Target, a nuclear transport factor 2 family protein from Leifsonia (possibly one domain of it): MPPGSLAHALEKTARGLAAMGAGDPAQFIACWERSDDVTLFGAFGTVERGYDDVRATLEWVATRFSAGTLVADHEIVHEGADLAYTVSTERGVLCVDGAPATEITIRVSHVYRLREGVWRLVHRHGDHPPVAPARR

Starting nanobody: QVQLQESGGGLVQAGGSLRLSCAASGSISSINTMGWYRQAPGKQREFVAISFSGRTIYAGSVKGRFTISRDNAKNTVYLQMNSLEPEDTAVYYCNVKEGKINYWGQGTQVTVSA

Backbone model:
Amino acid sequence: MPPGSLAHALEKTARGLAAMGAGDPAQFIACWERSDDVTLFGAFGTVERGYDDVRATLEWVATRFSAGTLVADHEIVHEGADLAYTVSTERGVLCVDGAPATEITIRVSHVYRLREGVWRLVHRHGDHPPVAPARR
Amino acid sequence: QVQLQESGGGLVQAGGSLRLSCAASGSISSINTMGWYRQAPGKQREFVAISFSGRTIYAGSVKGRFTISRDNAKNTVYLQMNSLEPEDTAVYYCNVKEGKINYWGQGTQVTVSA
């Protein structure tokens, strides 16, 4: 894959997510643009602006995961000229905070920005699927 | 083996304040994370605030109202809870991480009445 393509950035993201599921945040953090306007709405309820805060929160989140992996299944991949977005479901079986392994599902939007020939993450919004309401 | 002692819960009117504390004792070599989670009836336990690597991280729902602080000499973490709302009603749990091991408190009830 050409190192400047969106496909290359998505491949790096996939490797980073896999490592996050095992508690290693470094590859996923390396996907992010180092700017003051990147944002993270994390699945655990975190709200972060700026690279330093996003990095610190991802480091903390990684300490919560062990013995697993995360894999993204892309519903939408849209590439514009200098912005791209993905809509995906991330799934894994992993331990959270030392609990027995459980199935995790996260609904995710990512936004990527092209600068100096490289696509990098500038936004992540993740949440857990809502529990279906009881039928009457 | 680490033991956690939580205190400071109770009943308070909406708009009021409470301060929770959690002291860690026992065979402690190094604590890397201290923080607070909560669980309302019928809901999943959720993250509230954490002290990690010299930084503080908050759930969006409590940012600006709750303040976490940590006294490393006493291995104690505090949660100052201001502008309390009925939606803050839950059992609050202290969490301490030493290496890969998670320790959880027994929980303290916080009830916010209208």
């Amino acid at each position: 894959m050409p190192p400047g393509s969106l496909a290359h950035a998505l491949e790096k993201t996939a490797r980073g997510l896999a490592a996050m599921g095992a508690g290693d945040p470094a590859q996923f953090i390396a996907c992010w643009e180092r700017s003051d306007d990147v944002t993270l709405f994390g699945a655990f309820g975190t709200v972060e602006r700026g690279y330093d805060d996003v990095r610190a929160t991802l480091e903390w989140v990684a300490t919560r995961f062990s013995a697993g992996t995360l894999v993204a299944d892309h519903e939408i991949v849209h590439e514009g000229a200098d912005l791209a977005y993905t809509v995906s479901t991330e799934r894994g079986v992993l331990c959270v905070d030392g609990a027995p392994a459980t199935e995790i599902t996260i609904r995710v939007s990512h936004v990527y920005r092209l600068r100096e020939g490289v696509w990098r993450l500038v936004h992540r919004h993740g949440d857990h699927p809502p529990v279906a309401p009881a039928r009457r | 083996q680490v033991q956690l002692q939580e205190s400071g819960g109770g009943l308070v009117q909406a708009g009021g304040s409470l301060r929770l504390s959690c002291a860690a004792s026992g065979s402690i070599s190094s604590i890397n994370t201290m923080g607070w989670y909560r669980q309302a009836p019928g809901k999943q336990r959720e993250f509230v605030a954490i002290s990690f690597s010299g930084r503080t991280i908050y759930a969006g729902s409590v940012k600006g109202r709750f303040t976490i602080s940590r006294d490393n000499a006493k291995n104690t973490v505090y949660l100052q809870m201001n502008s309390l709302e009925p939606e803050d009603t839950a059992v609050y749990y202290c969490n301490v991480k030493e290496g890969k091991i998670n320790y959880w408190g027994q929980g303290t009830q916080v009830t916010v009445s209208a």

The site combines a helical stretch of the target between D52 and R64, a strand from G45 to E48, and loop residues F44, D97, G98 and V131. Numbering runs sequentially along each chain, with no antibody scheme. All structures and binding outcomes here are computed estimates, and none has been measured. Each trial is compared with the template, the best design up to that point.

Trial 1 swaps I to T at position 57 in the binder's CDR2, where the isoleucine rests against target W60. The predicted loss of affinity is large, and no reliable binding pose emerges. Threonine is smaller and more polar, so it probably covers the indole ring poorly.

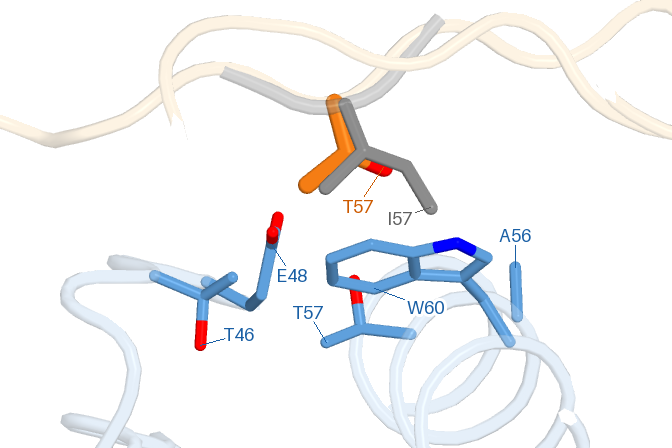
I to T at position 57, overlaid on the template's pose near target W60, with the old side chain gray, the new one orange and target residues blue. Dashes in these pictures mark polar contacts in a single prediction; the text counts only contacts that most of the models share.

Trial 2 combines F to R at position 52 with K to F at position 97. Binder F52 lies against target E59, W60 and T63, while K97, in CDR3, hydrogen-bonds to the T63 backbone. Predicted binding is much weaker, and the placement becomes uncertain. Giving up either the aromatic packing or the hydrogen bond could be responsible.

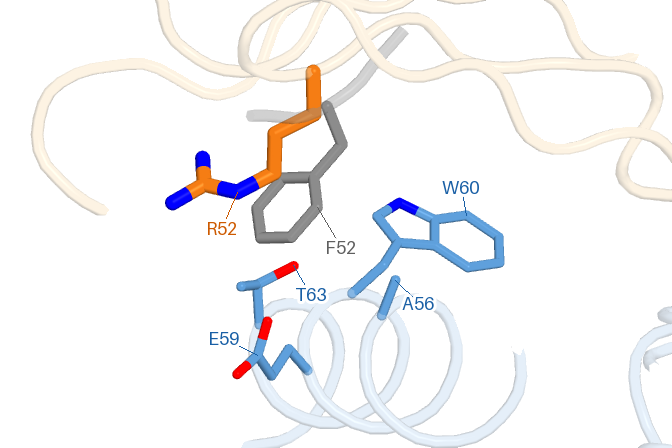
F to R at position 52, overlaid on the template's pose beside target E59, W60 and T63.

Trial 3 changes Y to R at position 58, a residue that only grazes target G45, T46 and V47. Expected affinity is essentially unchanged. The arginine makes no lasting contact, which suggests the tyrosine's light touch contributes little. The template stays as it is.

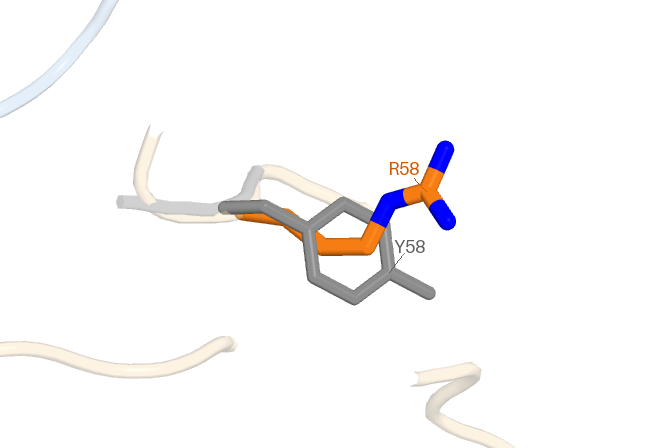
Y to R at position 58, with no target residue close enough to draw.

Trial 4 tests K to Y at position 97 alone, replacing the lysine that bonds to the backbone of target T63. This is expected to reduce affinity sharply, and the complex has no convincing pose. A rigid ring probably cannot reach the backbone carbonyl as lysine's flexible amine does.

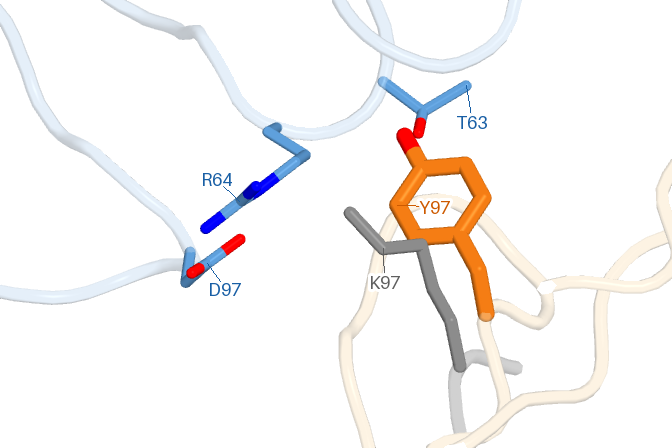
K to Y at position 97, near target T63, R64 and D97.

Trial 5 pairs F to K at position 52 with R to M at position 55. F52 covers target E59, W60 and T63, and binder R55 touches target A56 while sitting near the like charge of the target's own R55. The result is a predicted loss. M55 keeps the A56 contact and removes the repulsion, but K52 merely brushes T63. Lost ring packing is a plausible cause, though neither swap is isolated.

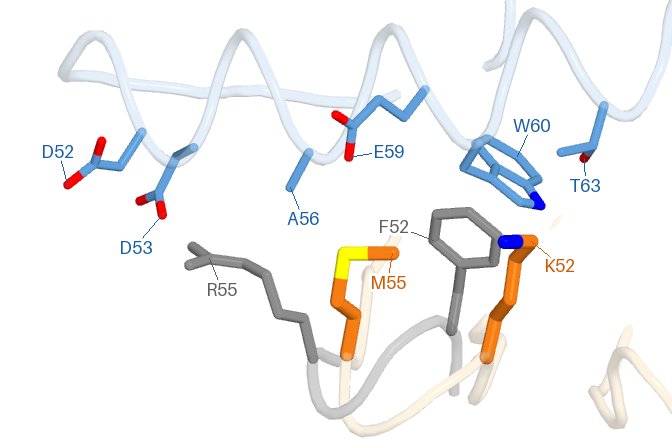
F to K at position 52 and R to M at position 55, facing target A56, E59, W60 and T63.

Trial 6 makes I to R at position 57, which contacts target W60, and A to V at position 59, which skims target G45. Together they are predicted to weaken binding greatly. R57 leaves W60, forming a salt bridge with target E48 and a hydrogen bond to target T57, while binder K63 loses its own bridge to E48. V59 has no steady contact, and binder K97 gains packing against target T63. The arginine appears to sacrifice hydrophobic cover for an acid that already had a partner.

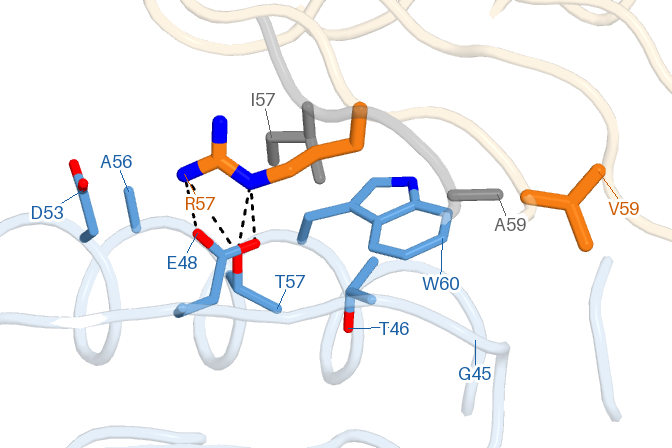
I to R at position 57 and A to V at position 59, with target G45, E48, T57 and W60.

Trial 7 brings together Y to N at position 58, at the edge of the target strand, and K to Y at position 97, the hydrogen-bond donor to target T63. Predicted affinity falls steeply, with no dependable pose. Y97 did the same alone, so this says little about N58.

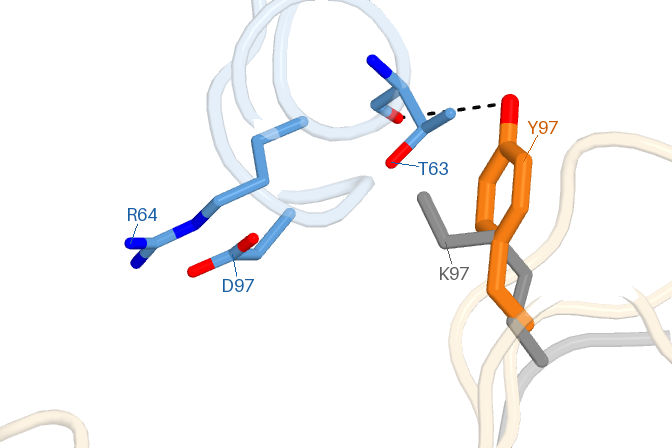
K to Y at position 97, beside target T63, R64 and D97.

Trial 8 swaps N to F at position 102 in CDR3. The asparagine leans on target D97 and hydrogen-bonds to its backbone. The swap is expected to enhance affinity. F102 gives up the hydrogen bond but lies across both D97 and G98. Glycine leaves the loop backbone exposed, which likely suits a flat ring. F102 joins the template.

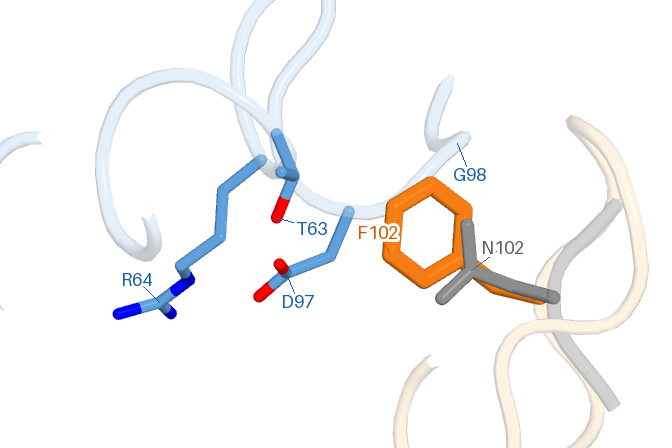
N to F at position 102, at target D97 and G98.

Trial 9 changes F to L at position 52, where the ring spans target E59, W60 and T63. Predicted binding is far weaker. Leucine reaches only W60, so hydrophobicity alone seems insufficient without the ring's breadth.

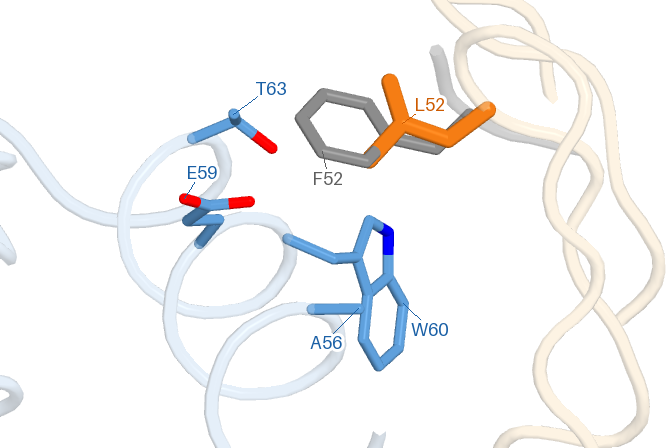
F to L at position 52, opposite target E59, W60 and T63.

Trial 10 takes Y to W at position 58, lightly touching target G45 through V47. The swap is predicted to weaken binding. Tryptophan makes the same marginal contacts, but the salt bridge from binder K63 to target E48 disappears. Its bulk may disturb the neighboring framework, though the contacts do not show how.

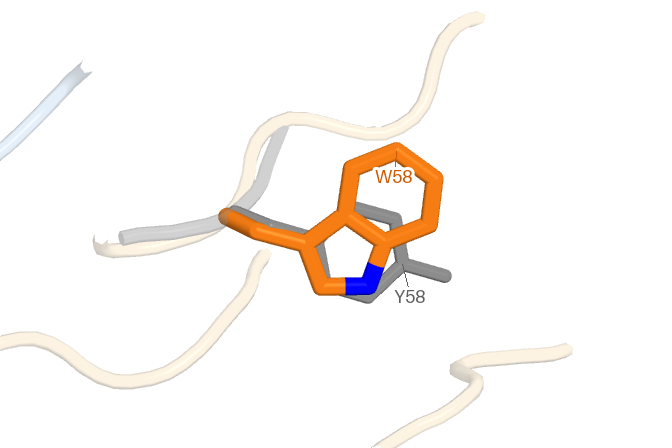
Y to W at position 58, with no target residue within drawing range.

Trial 11 exchanges I to L at position 57, the binder residue resting on target W60. A large predicted loss follows. Leucine still touches W60 and adds target A56 and T57, so the contacts alone do not explain it. Considering threonine too, this spot may need both isoleucine's hydrophobic size and its branching near the backbone.

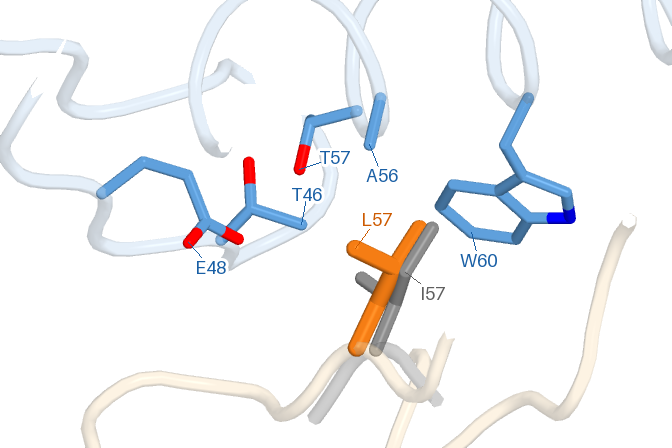
I to L at position 57, among target A56, T57 and W60.

Trial 12 combines I to W at position 50, another CDR2 contact with target W60, and Y to E at position 58, beside the target strand. The pair is expected to reduce affinity severely, and no trustworthy pose remains. Tryptophan could crowd W60, or glutamate could be repelled by target E48, but the effects cannot be separated.

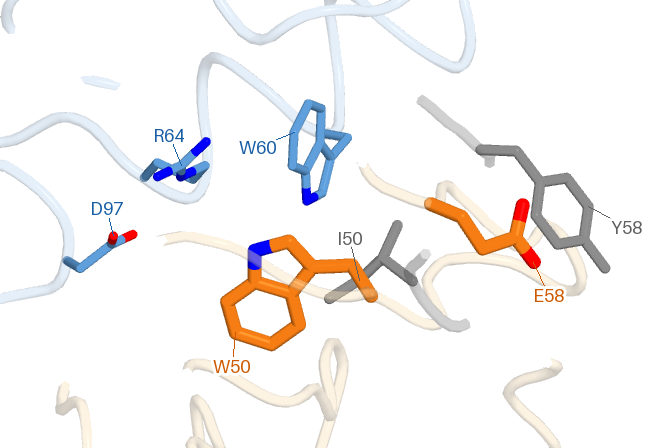
I to W at position 50 and Y to E at position 58, with target W60, R64 and D97.

Trial 13 makes T to N at position 56, which has no lasting target contact, and A to V at position 59, which skims target G45. Predicted binding is stronger. N56 stays clear of the target, while V59 now sits firmly against G45. Valine may fill space left by the glycine, though neither swap is tested alone. Its presence here suggests that R57 was the trouble in trial 6. Both N56 and V59 enter the template.

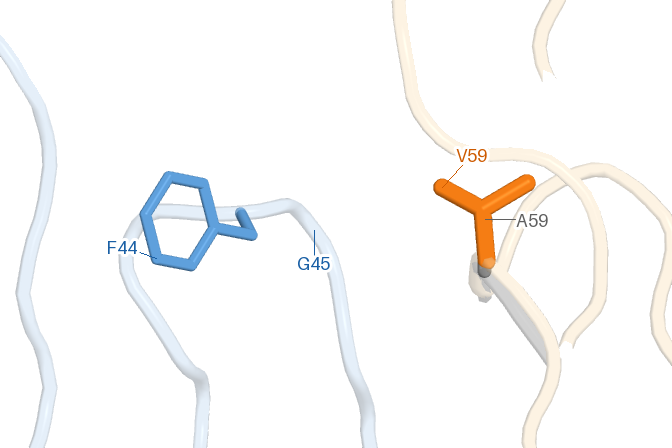
A to V at position 59, next to target F44 and G45.

Trial 14 pairs R to Y at position 55 with I to E at position 57. In this template, binder R55 contacts target D52 and A56 and forms a salt bridge with D53, though it remains near target R55. Binder I57 still lies on target W60. The predicted loss is large, and the pose is unresolved. The swaps remove a favorable charge pair and put an acid beside the indole, and either could be costly.

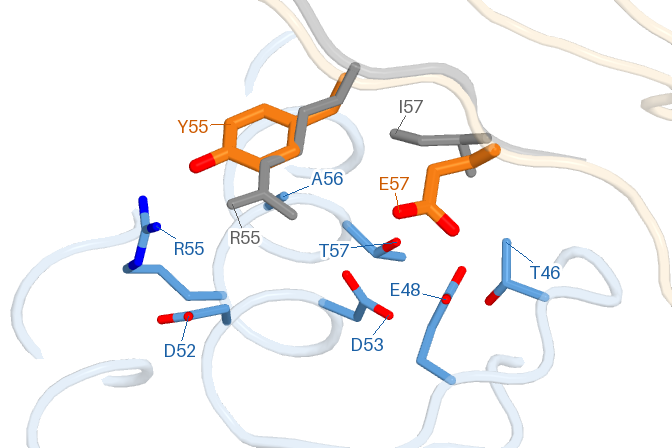
R to Y at position 55 and I to E at position 57, overlaid on the template's pose near target E48, D52, D53 and A56.

Trial 15 swaps F to L at position 102, where the ring covers target D97 and G98. Expected affinity drops. Leucine retains D97 but misses G98, as asparagine did, which supports the idea that spanning both residues matters.

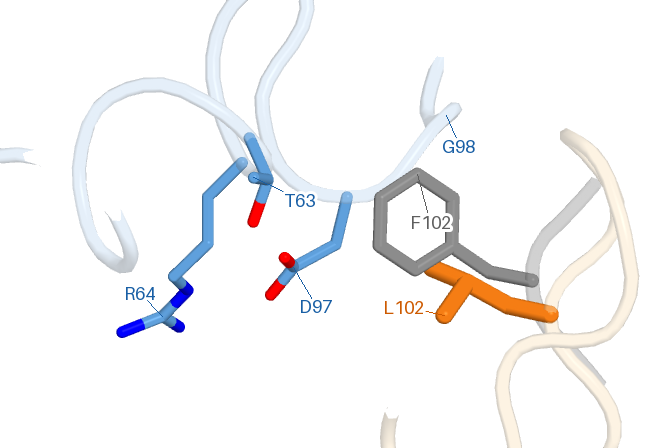
F to L at position 102, by target D97 and G98.

Trial 16 changes F to W at position 52, against target E59, W60 and T63. Predicted binding is weaker. Tryptophan keeps those contacts and adds target A56, so no missing contact accounts for the result. The larger ring may simply fit the helix less comfortably.

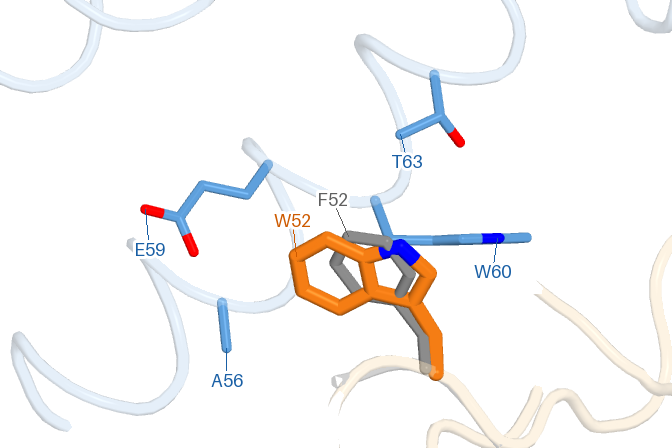
F to W at position 52, alongside target A56, E59, W60 and T63.

The best design is the template from trial 13, carrying N56, V59 and F102. Its modelled interface is confident, and its predicted binding is far stronger than the starting nanobody's.

Final nanobody: QVQLQESGGGLVQAGGSLRLSCAASGSISSINTMGWYRQAPGKQREFVAISFSGRNIYVGSVKGRFTISRDNAKNTVYLQMNSLEPEDTAVYYCNVKEGKIFYWGQGTQVTVSA

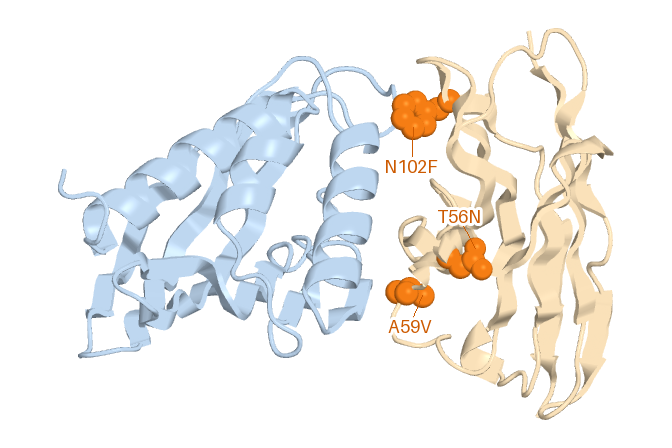
The final complex, with the target pale blue, the binder pale orange and side chains changed from the start as orange spheres.

For this target, the predictions favor a closely fitted hydrophobic patch around its W60, supplied by binder F47, I50, F52 and I57. Phenylalanine at 52 and isoleucine at 57 are preferred even over their nearest chemical relatives. At the edges, the models favor a flat aromatic at binder 102 over target D97 and G98, and valine at 59 against target G45, the latter supported only together with N56.

Polar contacts surround that patch. Binder K97 bonds to the backbone of target T63, binder K63 and R55 pair with target E48 and D53, Y37 bonds to target R64, and binder G60 meets target G45 backbone to backbone. Of these, only K97 is swapped alone, and it looks worth keeping. The predictions argue against polar or charged side chains at 52 and 57, aromatics at 97, and tryptophan at 58, a position that otherwise tolerates arginine.